# An antibody Fv against a YugN-like protein

The binder covers a patch of strands, loops and helices on a YugN-like family protein from Thermoactinomycetaceae, where hydrophobic side chains lie among basic ones. All structures and outcomes here come from computation, not from laboratory measurement.

Target: MRLLAKRITGIVCPRRVIDQTLTSQGFVRRRQHPPVYDIQIEDVASGTVYRLRIPTDSPHPDLGSSDETLLRLGPPSIRCNKSMKGHLRNQPIPSSVLTAANEKIAEIASYLRTPSYR

Starting design: VH: EVQLVQSGAEVKKPGSSVKVSCKASGYTGPYDIVHWVRQAPGQGLEWIGYIIPEYGLTKYAQKFQGRVTLTSDKSTSTAYMELSSLRSEDTAVYYCARGDIIYPPMVVWGQGTTVTVSS VL: DIQMTQSPSSLSASVGDRVTITCRASEHVYNLVSWYQQKPGKVPKLLIYNDDELEEGVPSRFSGSGSGTDFTLTISSLQPEDVATYYCQHTWDPPFTFGQGTRLEIK

Predicted structure:
């Protein structure tokens, strides 16, 4: 099982739509520019906390900085929040955490992939 | 259902300009992208650029930068491509094709407009 | 600009054969690759998007796969109506360049 990054990578939406959709799904927007969106996922079995991160960039930077600025979703990533020796960084992500992350990715894709021409 | 209908064939002299229209019939939304693609006789597809009508945003392939202008008229659901300083190698079929910013693939294609540039 | 290089440039195969066409991007384009079919005298038609998703109404013998820079279009059992030129295209960073095309013929 792996992170299903393909489902959302490359989606372009107005900043307002991305902010509303991702925060309604529990993501926290970071102060970075362009913004990055994080959600924490806990592995109940171990108590270890993982971070699912969705980065963005600006495919049309000349549009300005309003809520109508277009942002493009970059590939989501997941890692352990807790910095430990290289052992933890090299461990596979638990399947329960990957399942939860992929459910979030699928929900985001469902909300954002409503084609206007169909 | 959306259909794209393009203006008719054009015969032009070198150095002149051509303006091809692309009218959408059916629903269009705020996220529409209209792409322009050309195909010279016996050759492959070549991407020219796109316009996002809601925002008036354009991107052009570098080869066409400075010679192409993409515009749109939302009130008539019509996109336009103007290509200036025409040369014989601009002889091609010009297509418009529609996707959107969320779903960029070119799902709906116009019928094509033949532009012939001859001296 | 991101270049898309298709292989082979032309291909001849028999009805029922498995056909594979490849496309390589000069830079990582994630899964943002589409495949188009253009039959002689016709406008192009979208077959595959997001490297492996089948467009509505496209026969299930068509499939796509890929990862980042290397992409394939597969026809599991070639039919006579599949005679066409096939193009890949990326939609990551504009310009949204096409591959040069692969002309497919029946032996």

Numbering runs sequentially along each chain.

## Design 1: heavy-chain D100N and light-chain Y30W

Q: Heavy-chain D100 rests against target Y117, and light-chain Y30 against target T9 and P75. What follows from D100N with Y30W?

A: The pair is predicted to be harmful. The complex cannot be modelled reliably, and neither the lost charge nor the larger ring can be singled out.

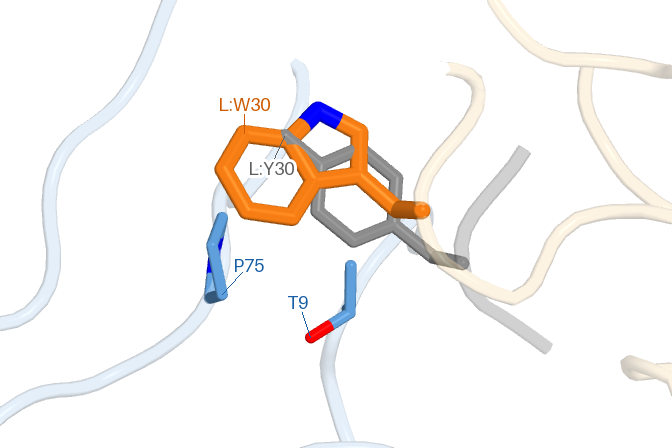
Light-chain Y30W near target T9 and P75, with the old side chain gray, the new one orange and target residues blue. In every panel, a dashed line is a polar contact in that particular model; the text goes by what most predictions agree on, which may be fewer bonds.

## Design 2: heavy-chain D32N and light-chain D93A

Q: Heavy-chain D32 has no stable target contact, while light-chain D93 forms a salt bridge with target R72. How do D32N and D93A fare together?

A: They are predicted to be harmful, leaving the binder's placement uncertain. Alanine cannot make the salt bridge, a plausible cause, though D32N may contribute.

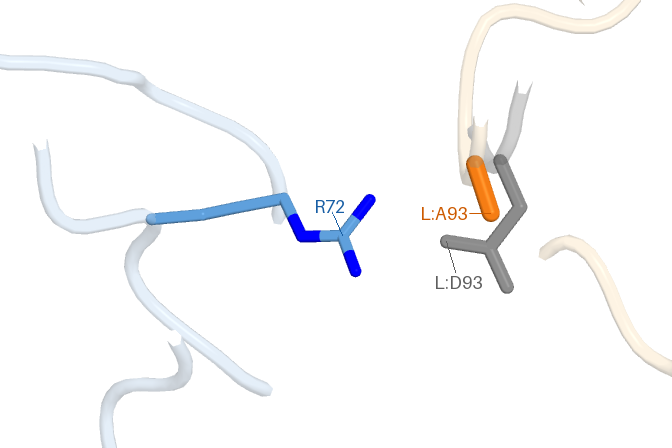
Light-chain D93A beside target R72.

## Design 3: light-chain W92Y

Q: Light-chain W92 packs against target R72 and makes a backbone hydrogen bond with it. What does W92Y do?

A: This change is predicted to be harmful, and no dependable complex emerges. Tryptophan's broad ring may support the arginine better than tyrosine's can.

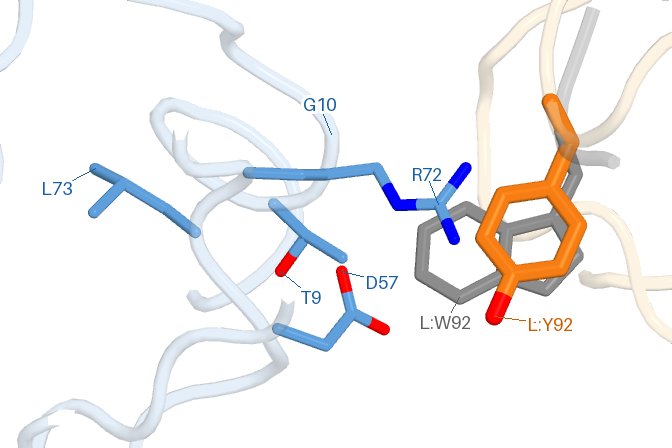
Light-chain W92Y with target T9, G10 and R72.

## Design 4: heavy-chain I102L

Q: Heavy-chain I102, in CDR-H3, touches target C13 and R113. What is the effect of I102L?

A: Leucine is predicted to be harmful, and its contacts are unresolved. It matches isoleucine in size but branches farther from the backbone, so shape may matter here.

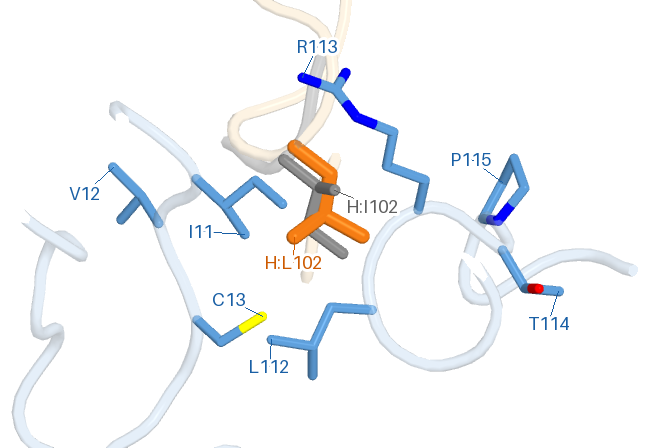
Heavy-chain I102L with target I11, C13 and R113.

## Design 5: heavy-chain I102T

Q: With heavy-chain I102 still against target C13 and R113, what about I102T?

A: Threonine is predicted to be helpful, and this design becomes the running best. T102 packs against target I11 instead. It keeps the beta branch that leucine lacks but is smaller than isoleucine, which may let the loop settle against the target strand.

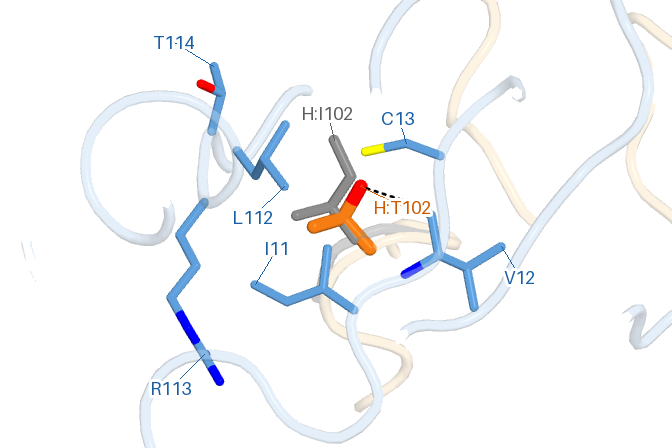
Heavy-chain I102T with target I11, V12, C13 and R113.

## Design 6: light-chain W92Y

Q: In the running best, light-chain W92 touches target T9 as well as R72, with the same backbone hydrogen bond. How does W92Y do in this setting?

A: Here it is predicted to be very harmful, again without a trustworthy placement. The smaller ring probably cannot cover the same surface.

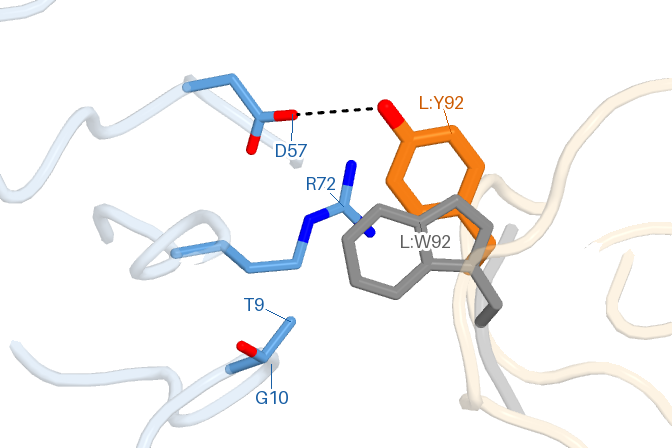
Light-chain W92Y near target T9 and R72.

## Design 7: heavy-chain Y55R and Y103F

Q: Heavy-chain Y55 hydrogen-bonds to target E68 and packs on L70; heavy-chain Y103 touches and hydrogen-bonds to target R113. What comes of Y55R with Y103F?

A: The combination is predicted to be strongly harmful, and the interface is left undefined. Phenylalanine lacks the hydrogen-bonding hydroxyl, and arginine adds positive charge near a basic surface. Either could be responsible.

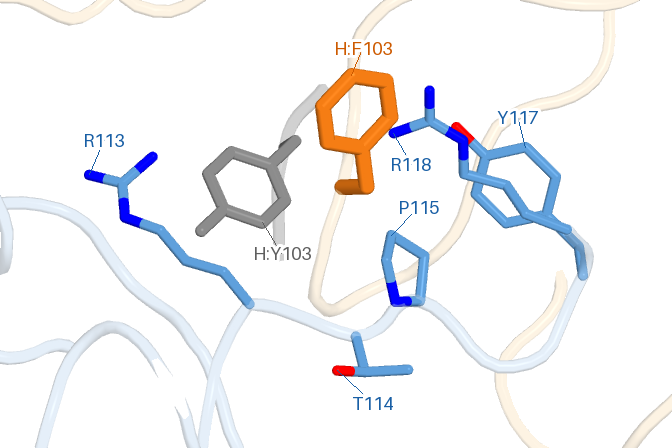
Heavy-chain Y103F with target R113, Y117 and R118.

## Design 8: heavy-chain D100Y

Q: Heavy-chain D100 now hydrogen-bonds to the backbone of target S116 and touches Y117. Does D100Y matter?

A: It is predicted to be harmless but brings no gain, so the running best stands. Y100 finds no lasting partner, and heavy-chain Y103 stops packing on target R113. These contacts near the target's C-terminus seem dispensable.

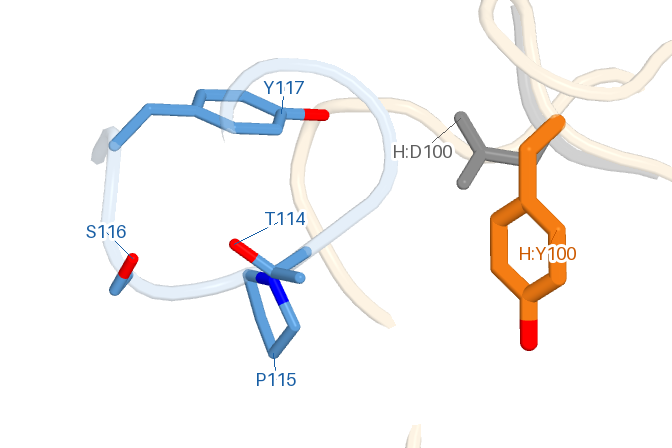
Heavy-chain D100Y near target S116 and Y117.

## Design 9: heavy-chain I101F and light-chain N31Q

Q: Heavy-chain I101 sits against target V12, and light-chain N31 against target K6. What happens with I101F and N31Q?

A: Together they are predicted to be helpful, giving a new running best. F101 packs on target V12 and L70 and forms a backbone-to-backbone hydrogen bond with V12. Q31 still touches target K6 and hydrogen-bonds to the backbone of K6 and T9. Both side chains may profit from longer reach, but the credit cannot be divided.

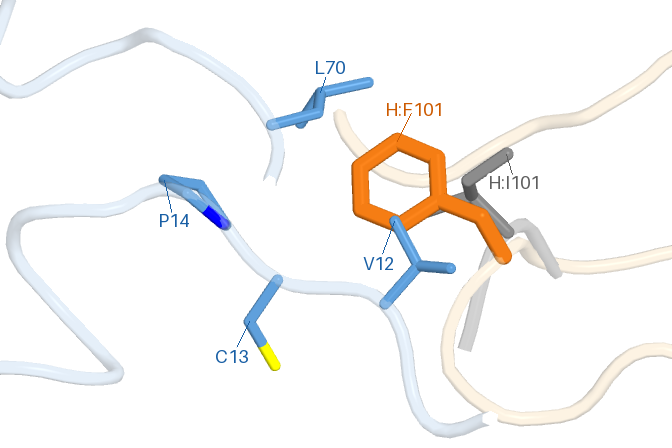
Heavy-chain I101F with target V12, P14 and L70.

## Design 10: heavy-chain L57S

Q: Heavy-chain L57, in CDR-H2, leans on target H60. How does L57S fare?

A: Serine is predicted to be very harmful. It makes no consistent target contact, and heavy-chain Y103 loses a hydrogen bond to target R118, although heavy-chain T102 regains contact with target I11. Serine is probably too small to cover the histidine ring.

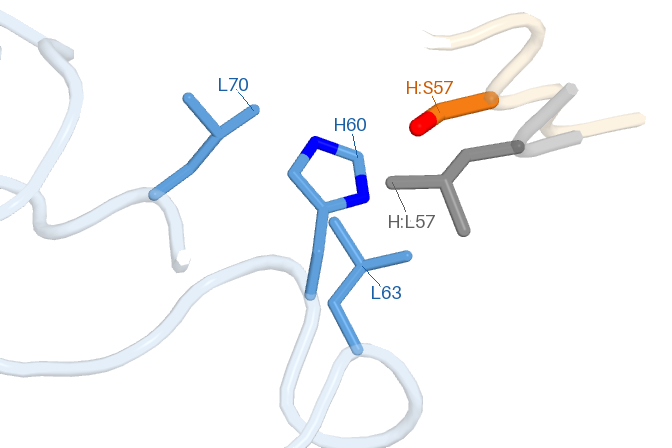
Heavy-chain L57S with target H60, L63 and L70.

## Design 11: heavy-chain L57N

Q: What if heavy-chain L57, packed against target H60, undergoes L57N?

A: This too is predicted to be severely harmful. N57 only grazes target H60 and L70. Heavy-chain K59 leaves H60, and heavy-chain F101 and Y103 lose their hydrogen bonds to target V12 and R118. Asparagine is near leucine in size, so the position apparently needs hydrophobic bulk.

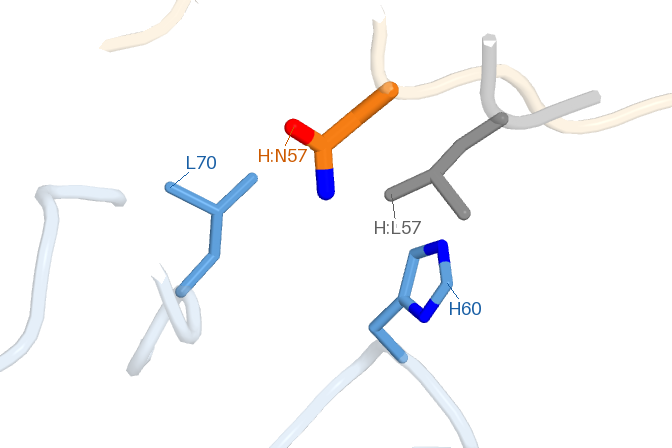
Heavy-chain L57N beside target H60 and L70.

## Design 12: heavy-chain Y50W and Y55V

Q: Heavy-chain Y50 packs on and hydrogen-bonds to target H60, and heavy-chain Y55 touches target L70. What do Y50W and Y55V do?

A: The pair is predicted to be highly harmful, with no credible binding arrangement. Tryptophan removes a hydroxyl and valine shortens the reach toward L70; their effects cannot be separated.

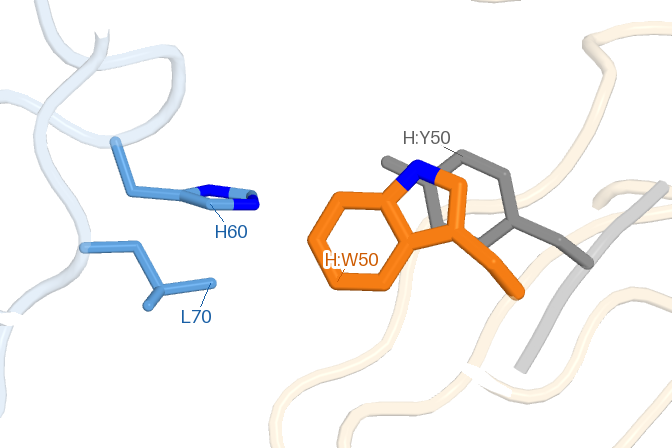
Heavy-chain Y50W near target H60 and L70.

## Design 13: light-chain W92N

Q: Light-chain W92 keeps its packing and backbone hydrogen bond with target R72. What is the result of W92N?

A: Asparagine is predicted to be very harmful, and the binder has no well-defined position. Like tyrosine, it could in principle keep a backbone bond, which points to the large indole ring as the important feature.

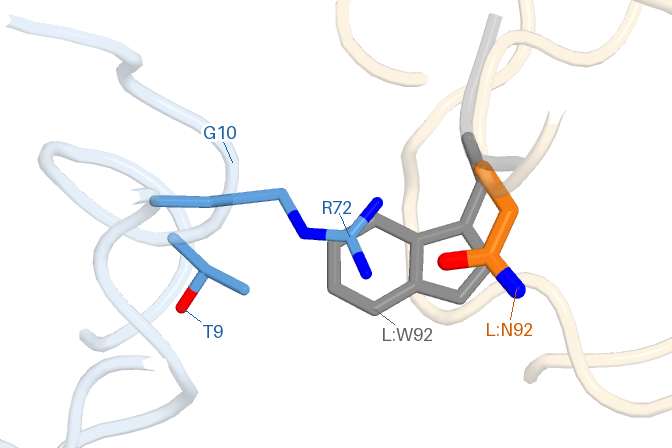
Light-chain W92N with target T9, G10 and R72.

## Design 14: light-chain Y49D

Q: Light-chain Y49, a framework residue, just brushes target R113. What follows from Y49D?

A: Despite offering an acid to an arginine, the change is predicted to be strongly harmful, and the modelled complex is unreliable. So faint a contact does not explain this; the tyrosine may support the neighboring loops.

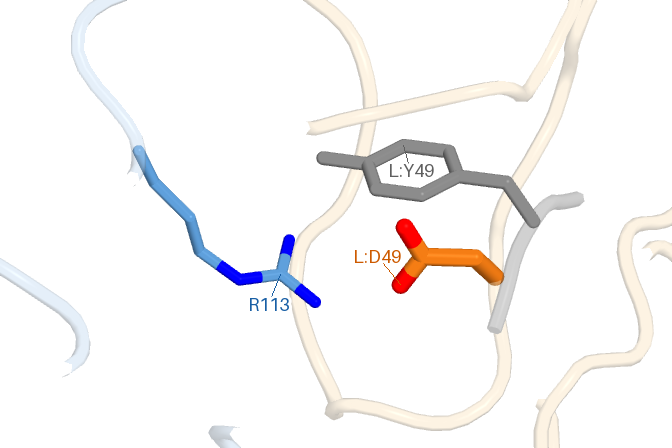
Light-chain Y49D near target R113.

## Design 15: heavy-chain F101H

Q: Heavy-chain F101 packs on target V12 and L70, with a backbone hydrogen bond to V12. What does F101H do?

A: Histidine is predicted to be harmful. H101 retains only the packing on V12. Heavy-chain T102 picks up target I11, but target R118 loses its hydrogen bond with heavy-chain Y103 and its salt bridge with light-chain E55. A smaller, polar ring likely suits this hydrophobic patch less well.

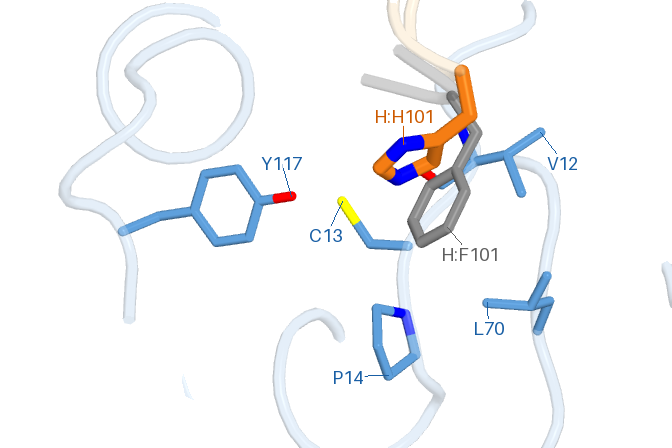
Heavy-chain F101H with target V12, P14 and L70.

## Design 16: heavy-chain P104Y

Q: Heavy-chain P104, in CDR-H3, has no regular contact with the target. How does P104Y fare?

A: Tyrosine is predicted to be helpful and is kept. Y104 packs on target V12, and heavy-chain L57 gains target L70. The backbone hydrogen bond with V12 passes from heavy-chain F101 to T102, while heavy-chain Y103 loses its bond to target R118. Fuller coverage of V12 may explain the gain, as may freeing the loop from proline.

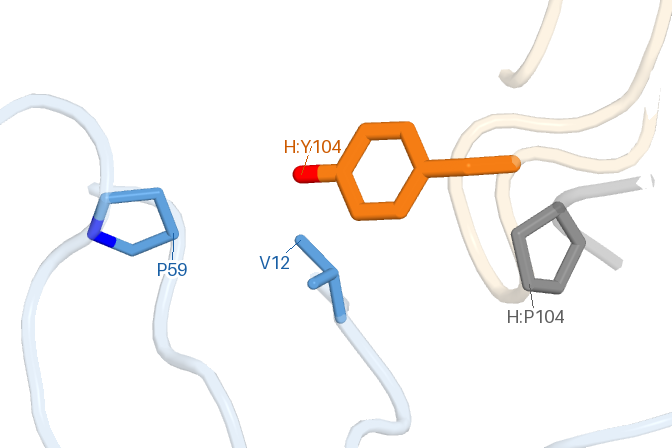
Heavy-chain P104Y with target V12 and P59.

## What this target wants from a binder

The best design overall is design 16, carrying heavy-chain I101F, I102T and P104Y and light-chain N31Q. It is predicted to be far better than the start, with a confidently modelled interface.

Final design: VH: EVQLVQSGAEVKKPGSSVKVSCKASGYTGPYDIVHWVRQAPGQGLEWIGYIIPEYGLTKYAQKFQGRVTLTSDKSTSTAYMELSSLRSEDTAVYYCARGDFTYYPMVVWGQGTTVTVSS VL: DIQMTQSPSSLSASVGDRVTITCRASEHVYQLVSWYQQKPGKVPKLLIYNDDELEEGVPSRFSGSGSGTDFTLTISSLQPEDVATYYCQHTWDPPFTFGQGTRLEIK

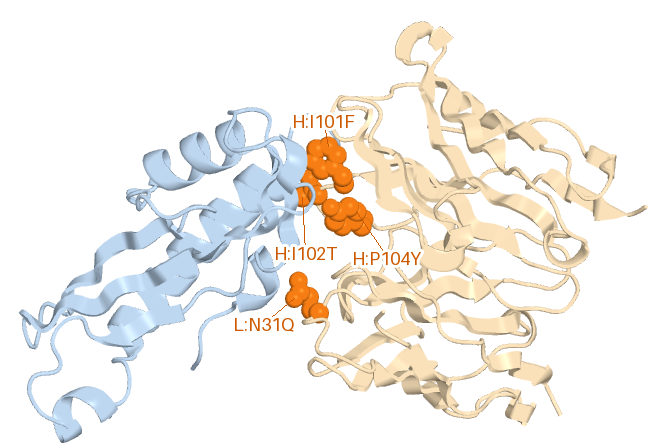
The final complex, with the target pale blue, the binder pale orange and side chains that differ from the start as orange spheres.

The predictions favor a CDR-H3 that covers the hydrophobic patch at target V12, P14 and L70: phenylalanine at heavy-chain 101, tyrosine at 104, and between them a small, beta-branched threonine at 102, whose backbone pairs with V12. Target H60 appears to want hydrophobic leucine at heavy-chain 57, and target R72 a tryptophan at light-chain 92. Tyrosine is favored at light-chain 49, for less evident reasons.

In the final model, acids meet the basic residues: light-chain D51 and D52 pair with target K6, E53 with R113 and D93 with R72. These, light-chain Y30 and Q31, and heavy-chain Y50, Y55 and Y103 are reasonable to retain, though none is tested alone. Heavy-chain 100 has some latitude, accepting tyrosine.

The predictions argue against small or polar residues at heavy-chain 57, histidine at heavy-chain 101, leucine at heavy-chain 102, smaller side chains at light-chain 92 and aspartate at light-chain 49.